# Mutating a nanobody against a PAS domain protein

The target is a PAS domain-containing protein from Euzebyales, possibly a single domain of it.

Target sequence: MRSPRRGVGPRPLSLHERKMMSGASRPDGGGTAVVIVDRRWKVTHVSPRFTELLGWPPELVSGRSLADLAHPDDQGGFQAALHELDLLGFASLDCRVCHHTGGWWRLAGTMTGHQQLMTLLCEVQPQD

Starting nanobody: QVQLQESGGGLVQAGGSLRLSCAASGSLSGVVLMGWYRQAPGKEREFVAGILGDGSTFYADSVKGRFTISRDNAKNTVYLQMNSLKPEDTAVYYCAVLIDLSRDSSNPFRKLEFYWGQGTQVTVSS

Predicted structure:
Amino acid sequence: MRSPRRGVGPRPLSLHERKMMSGASRPDGGGTAVVIVDRRWKVTHVSPRFTELLGWPPELVSGRSLADLAHPDDQGGFQAALHELDLLGFASLDCRVCHHTGGWWRLAGTMTGHQQLMTLLCEVQPQD
Amino acid sequence: QVQLQESGGGLVQAGGSLRLSCAASGSLSGVVLMGWYRQAPGKEREFVAGILGDGSTFYADSVKGRFTISRDNAKNTVYLQMNSLKPEDTAVYYCAVLIDLSRDSSNPFRKLEFYWGQGTQVTVSS
């Protein structure tokens, strides 16, 4: 399992402090993001809101699996989403992903795809 | 519904340039992504370039640095500027729009849907 933190890090920021640092966050600390992934969940592109909310510079997440950022207990949802997508043409994903500086954030949304590329439209917000 | 009309395809020499246009009409609220896909003979349709509702752009590795996607919001039109064309770029190019239908109460079973144009042929001769 991959940890987003290295060594002794600063204390986790409060929701208020994260809002202040992000600058573009909604009052509830969340927002809408788009993630483009392939069928192995490798990230091709993240919208600017993804970086603003989760702190990941695009160059550090591009080519990585979105599932590698997700909580270990939420991994089953990724396989279920691919199956649902193949059956129905769309799927839901609801998982916890790590913020670049630490802590878990909820990523919940809907996805669809064509061929090798999937588009995830999601709401991203801090986990209380 | 959404209708898409591509134009600007044609025959061009290797190293040349073309600009494709895609005019979108119909129910355009909820656009998540507009973009271009292509299909060469005997191959599956593949992604080329996309532009998100917030204006950010992304590209297939094979076209990065050569192709540029842009959008004119006033005309609901997306463009693909294709430079340094190669014979491998020969394909039918399809405009695509991804719409978030979850805000449309008349469609409770679907949240995202792709709409496609009929395609425009691009042929790059060596």

The site lies mostly on the target's beta strands, where hydrophobic Val34, Ile36, Leu117 and Leu121 mix with threonines, His45, His114 and Glu123. A helix contributes Pro48.

Every effect on binding described here comes from a calculation on a modelled structure, not from an experiment. A script chooses the mutations and applies them to the best design so far, called the reference. Numbering is sequential along each chain, with no antibody scheme, and CDR1 to CDR3 are the nanobody's binding loops.

## Asp54Ile

Does Asp54Ile compromise recognition of the target?

Prediction: Yes, severely.

Asp54 in CDR2 rests against target Pro48, and with isoleucine the nanobody has no reliable placement. A branched hydrocarbon may suit this loop position less well than a polar, acidic side chain.

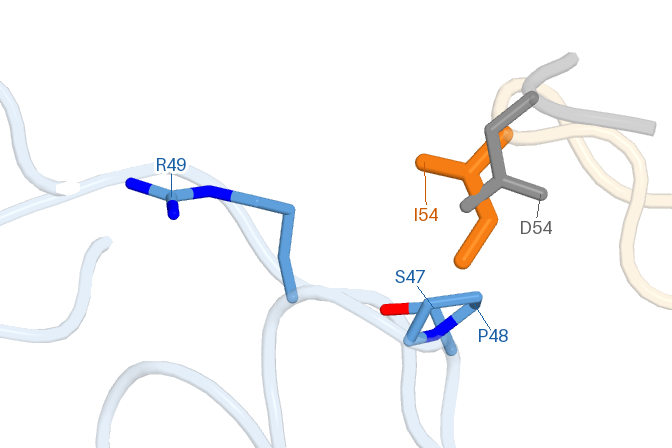
Asp54Ile overlaid near target Ser47, Pro48 and Arg49, with the old side chain gray, the new one orange and target residues blue. These views use one predicted model apiece and draw its polar contacts as dashes; some don't hold up in repeat predictions, and the text doesn't count them.

## Phe58Thr/Asp100Lys/Leu112Phe

What does Phe58Thr/Asp100Lys/Leu112Phe do to affinity?

Prediction: It lowers it sharply.

In the reference, CDR2's Phe58 covers target Ile36 and His45. CDR3's Asp100 and Leu112 meet target Leu121, and the leucine also lies along target residues 110 to 112. The mutant yields no convincing complex, which could reflect the lost ring, the reversed charge or the added bulk.

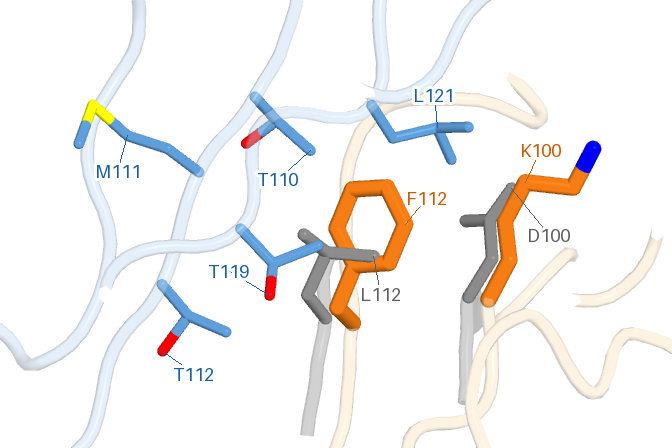
Leu112Phe and Asp100Lys overlaid near target Thr110, Thr112 and Leu121.

## Ser29Phe/Ile99Leu/Phe109Asn

Would dropping Ser29Phe/Ile99Leu/Phe109Asn mean missing a better binder?

Prediction: Yes, it binds better and becomes the reference.

Position 29 in CDR1 and position 99 in CDR3 make no lasting target contact before or after. In CDR3, Phe109 has none either, and Asn109 only grazes target Thr110. The contacts do not explain the gain.

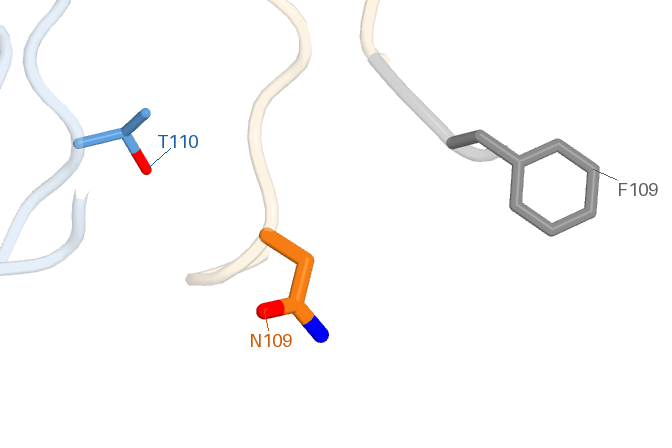
Phe109Asn overlaid beside target Thr110.

## Asn109Phe

Compared with the reference, does Asn109Phe improve binding?

Prediction: Yes, and it is carried forward.

Where asparagine skimmed target Thr110, the restored ring spreads across target Ser92, Asp94, Ala108 and Gly109. Binder Pro108 also reaches target Glu123. Small residues such as alanine and glycine plausibly leave room for a flat ring.

Only Ser29Phe/Ile99Leu now separates this design from the start, so one or both probably explain the previous gain, perhaps by repositioning CDR3.

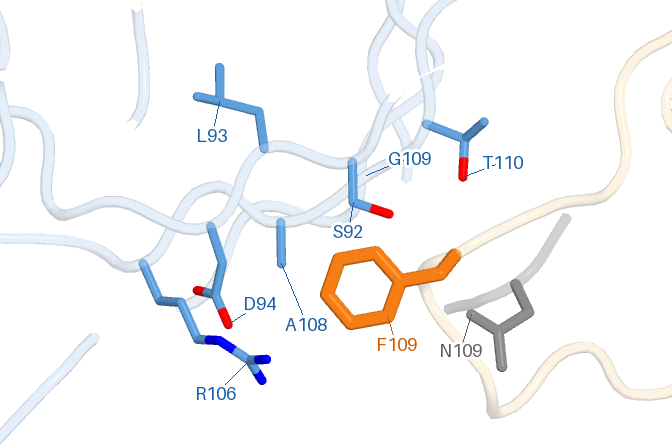
Asn109Phe near target Ser92, Asp94, Ala108 and Gly109.

## Leu52Ile/Phe58Ser

True or false: Leu52Ile/Phe58Ser binds less tightly than the reference.

Prediction: True, far less tightly.

Both CDR2 positions keep touching target His45, but 52 loses target Ser47 and 58 loses target Ile36. The nanobody shifts, and its Asp54 leaves target Pro48. Serine probably cannot replace the ring's hydrophobic cover, although either mutation may contribute.

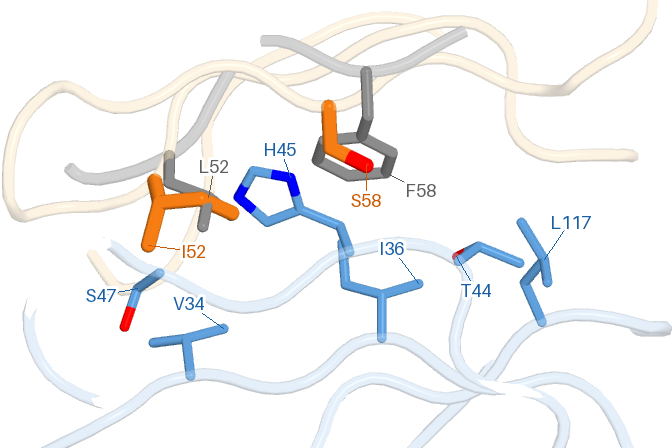
Leu52Ile and Phe58Ser near target Val34, Ile36, His45 and Ser47.

## Phe58Ser/Leu98Tyr/Leu112Met

Does Phe58Ser/Leu98Tyr/Leu112Met impair recognition?

Prediction: Yes, greatly.

CDR3's Leu98 normally sits on target Thr112 and Thr119, and binder Leu112 shares that threonine 112 contact. Reshaping both leucines while removing the CDR2 ring leaves no dependable binding geometry. Tyrosine may be too large here, but its effect is not isolated.

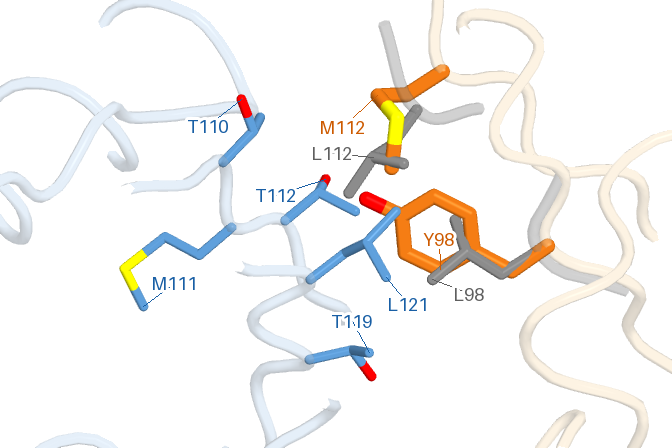
Leu112Met and Leu98Tyr overlaid near target Thr112, Thr119 and Leu121.

## Asp54Glu/Phe114Glu

How does Asp54Glu/Phe114Glu affect affinity?

Prediction: It raises it, and both mutations join the reference.

Binder Glu54 preserves the charge and the contact with target Pro48. In CDR3, position 114 gives up packing against target Thr112 and Gly113 for a hydrogen bond to target His114, a good partner for a carboxylate. Binder Arg45 loses that histidine, and binder Leu112 loses target Thr112. The new bond may outweigh these losses, but neither mutation is tested alone.

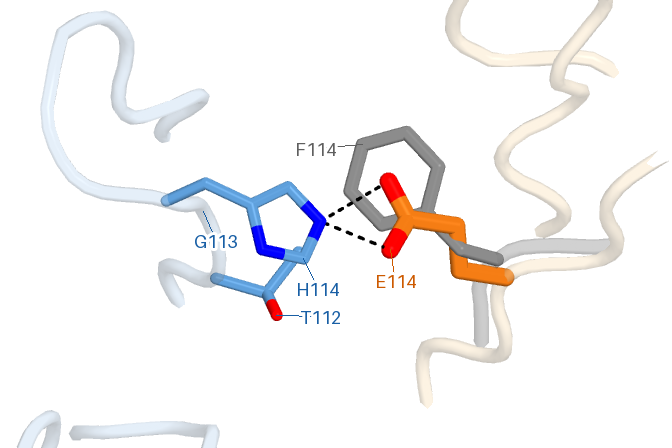
Phe114Glu beside target Thr112, Gly113 and His114.

## Phe58Ile/Arg110Leu

Would skipping Phe58Ile/Arg110Leu cost us a better binder?

Prediction: No, binding declines steeply.

Binder Ile58 still reaches target Ile36 and His45. In CDR3, Arg110 had a backbone hydrogen bond to target Thr110, contact with Leu121 and a salt bridge to Glu123, whereas leucine merely leans on that threonine. The nanobody shifts and its Pro108 and Phe109 lose contacts, suggesting that the loop is partly unseated.

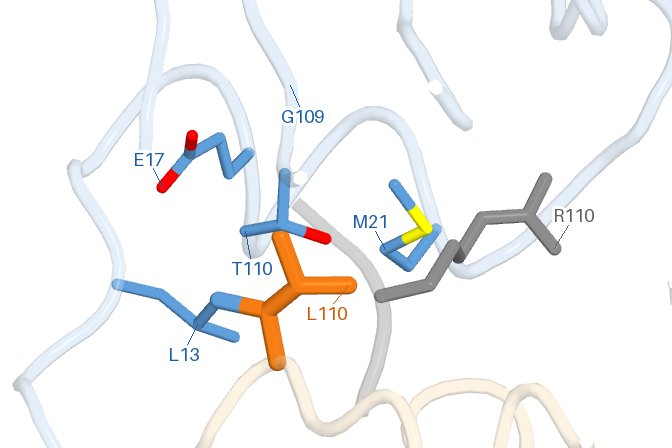
Arg110Leu overlaid near target Met21, Gly109 and Thr110.

## Phe58Asn/Phe109Ser/Glu114Ser

Does Phe58Asn/Phe109Ser/Glu114Ser bind better than the reference?

Prediction: No, much worse.

Small polar side chains replace both the binder ring over target Ile36 and the one over target Ala108 and Gly109, along with the glutamate bonded to target His114. No trustworthy complex emerges, perhaps because three separate patches are disturbed together.

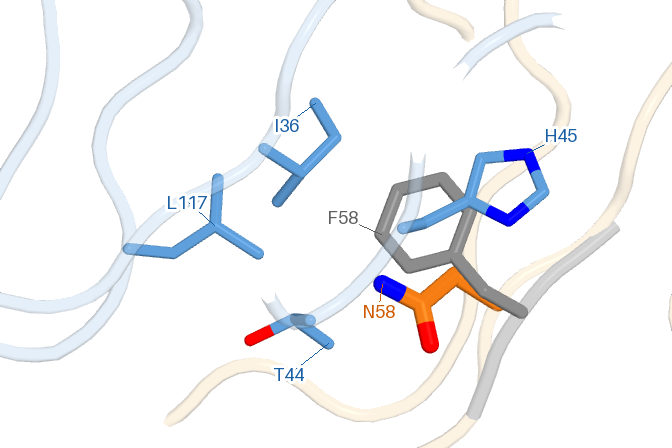
Phe58Asn overlaid near target Ile36, His45 and Leu117.

## Leu52Arg/Glu54Gly/Leu112Phe

True or false: Leu52Arg/Glu54Gly/Leu112Phe weakens binding.

Prediction: True, by a wide margin.

The mutant cannot be placed with confidence. Arginine brings charge to where leucine met target Val34, glycine removes the side chain beside target Pro48, and phenylalanine may crowd target Thr110 and Leu121. Any of these could be responsible.

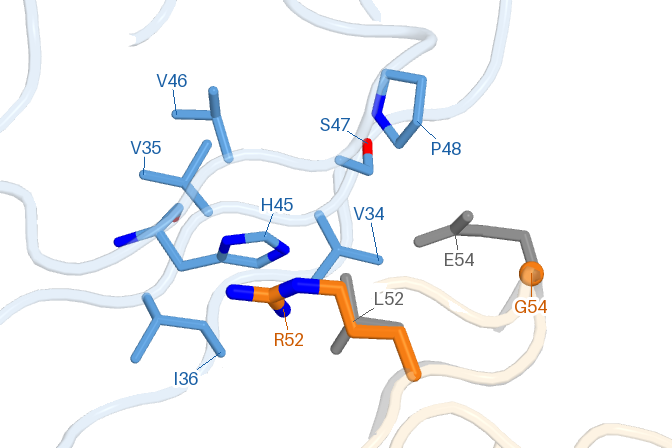
Leu52Arg and Glu54Gly overlaid near target Val34, His45 and Pro48.

## Phe58Pro

Is recognition compromised by Phe58Pro?

Prediction: Yes, heavily.

Proline retains target His45 but loses Ile36, and extra contacts from binder Leu112 and Glu114 do not compensate. This single mutation shows that position 58 matters in its own right, probably through the ring's packing, though proline may also distort the backbone.

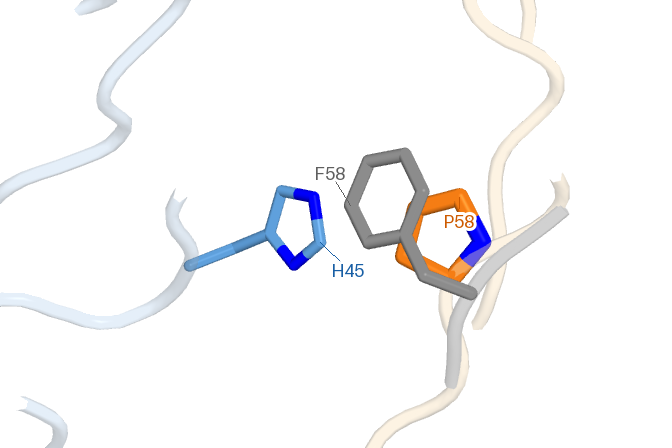
Phe58Pro overlaid beside target His45.

## Val31Ile/Met34Ala/Leu99Val

What happens to affinity with Val31Ile/Met34Ala/Leu99Val?

Prediction: It falls a long way.

None of these CDR1 and CDR3 positions consistently touches the target, before or after. Yet the nanobody moves: its Val32 trades target Val34 for Leu121, and its Phe47 and Leu52 lose target Leu117 and His45, respectively. Altered packing inside the nanobody may be changing how its loops are supported.

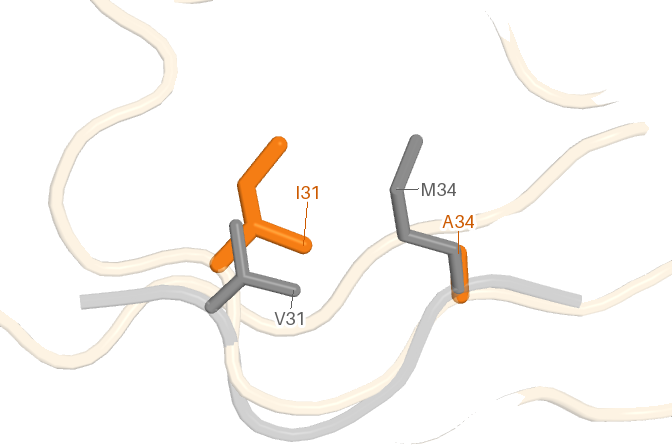
Val31Ile and Met34Ala overlaid, with no target residue near enough to draw.

## Ser56Gln

If Ser56Gln is left out, do we miss a better binder?

Prediction: No, it binds far more weakly.

Ser56 in CDR2 hydrogen-bonds to target His45, while the longer glutamine lies against target Pro48 instead. Binder Val32, Leu52 and Glu54 each lose a contact. Polarity alone seems insufficient, and serine's short reach probably matters.

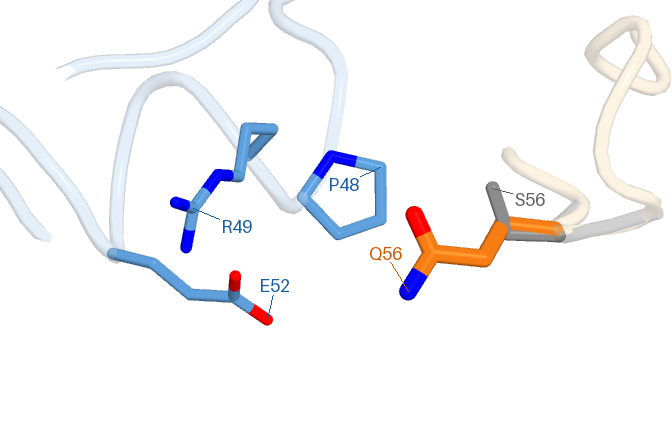
Ser56Gln overlaid near target Pro48, Arg49 and Glu52.

## Phe58Tyr/Leu98Ser/Glu114Asn

Is Phe58Tyr/Leu98Ser/Glu114Asn an improvement on the reference?

Prediction: No, binding drops drastically.

The model finds no credible arrangement. Tyrosine adds a hydroxyl to the ring by target Ile36, serine removes bulk from target Thr112 and Thr119, and asparagine removes the charge beside target His114. With all three changed, tyrosine's own effect remains unknown.

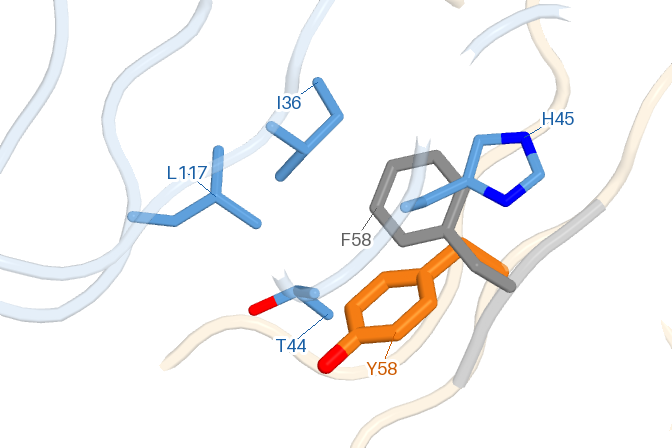
Phe58Tyr overlaid near target Ile36, His45 and Leu117.

## Leu52Phe/Ser56Glu/Phe109Met

True or false: Leu52Phe/Ser56Glu/Phe109Met holds the target less tightly.

Prediction: True, much less.

Binder Phe52 gains target Ile36 and Val46 but loses His45, and binder Glu56 swaps the hydrogen bond to that histidine for contact with target Pro48. Binder Met109 only brushes target Thr110, vacating the ring's patch. Losses in both loops probably contribute.

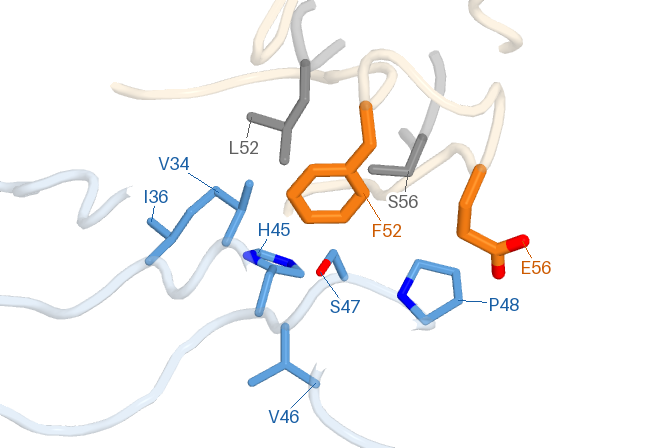
Leu52Phe and Ser56Glu near target Val34, Ile36, His45 and Pro48.

## Leu33Glu/Glu54Phe

Does recognition suffer with Leu33Glu/Glu54Phe?

Prediction: Yes, badly.

Leu33 in CDR1 lightly touches target Leu117 and Thr119, where a charge could be costly to bury. Phenylalanine replaces the acid beside target Pro48 with a hydrophobic group, echoing Asp54Ile. The mutant's placement is too uncertain to read new contacts.

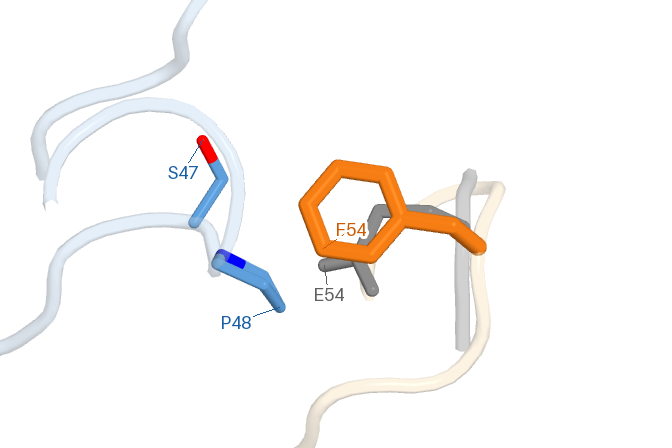
Glu54Phe overlaid near target Ser47 and Pro48.

## Arg110Lys

What does Arg110Lys do to affinity?

Prediction: Nothing meaningful, so the reference keeps arginine.

Lysine preserves this CDR3 position's backbone hydrogen bond to target Thr110 and its packing against target Leu121, but loses the salt bridge to target Glu123. That bridge therefore appears dispensable when a long, positive side chain maintains the other contacts.

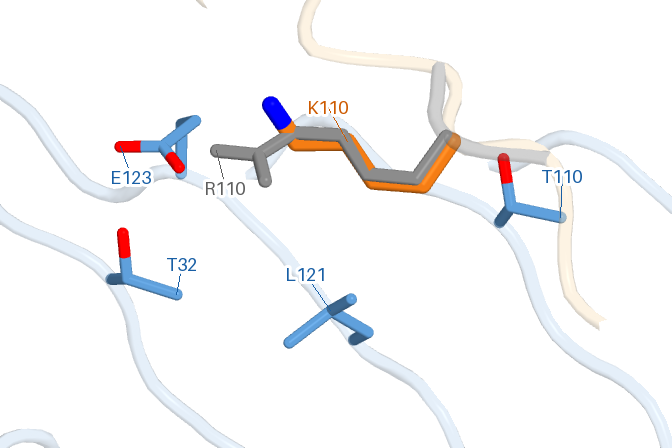
Arg110Lys near target Thr110, Leu121 and Glu123.

## Ser56Tyr/Thr57Ile

Would discarding Ser56Tyr/Thr57Ile mean losing a better binder?

Prediction: No, binding declines.

In CDR2, Tyr56 exchanges the hydrogen bond to target His45 for contact with target Pro48, and Ile57 loses threonine's faint touch on the histidine. As with glutamine and glutamate at 56, binder Glu54 leaves target Pro48, suggesting that larger side chains displace it.

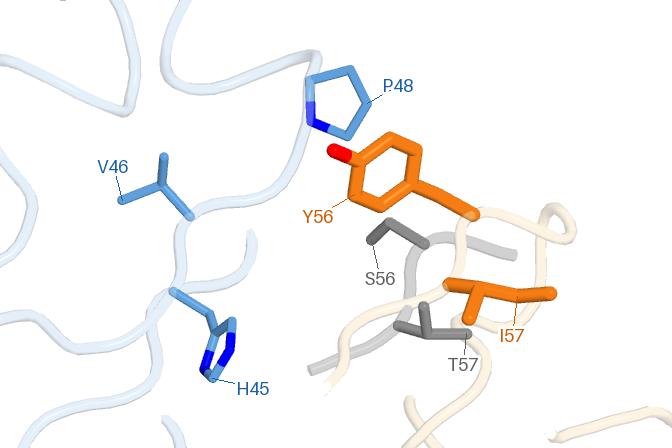
Ser56Tyr and Thr57Ile near target His45, Val46 and Pro48.

## What this target wants from a binder

The best design overall is Ser29Phe/Asp54Glu/Ile99Leu/Phe114Glu. Its interface is confidently modelled, and it is predicted to bind far better than the start.

Final sequence: QVQLQESGGGLVQAGGSLRLSCAASGSLFGVVLMGWYRQAPGKEREFVAGILGEGSTFYADSVKGRFTISRDNAKNTVYLQMNSLKPEDTAVYYCAVLLDLSRDSSNPFRKLEEYWGQGTQVTVSS

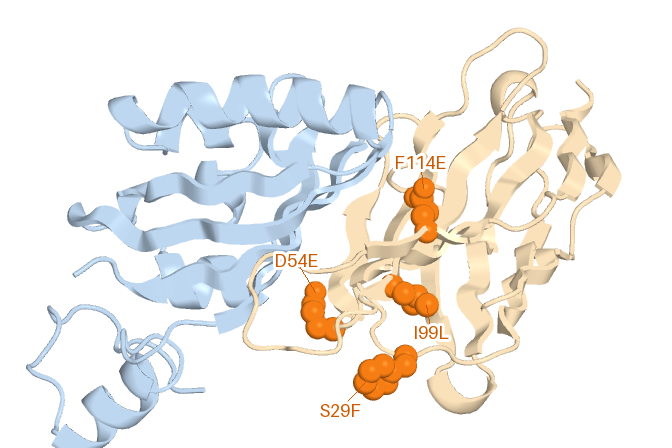
The whole final complex, with the target pale blue, the binder pale orange and side chains that differ from the start as orange spheres.

In CDR2, the predictions favor hydrophobic Leu52 and Phe58 over target Val34, Ile36 and His45, a small Ser56 bonded to that histidine, and an acid at 54 beside target Pro48. Single mutations support the preferences at 54, 56 and 58.

In CDR3, they favor Phe109 over target Ala108 and Gly109, and arginine or lysine at 110 against target Leu121. Leucines at 98 and 112 on the threonine-rich strands and Glu114 facing target His114 also look favorable, though only combined mutations test them. The Phe29/Leu99 pair seems to help indirectly.

The predictions argue against enlarging binder Ser56, replacing Phe58 or making position 54 hydrophobic. They also call for care with residues behind the binding loops, where mutations can sharply reduce computed binding without steadily touching the target.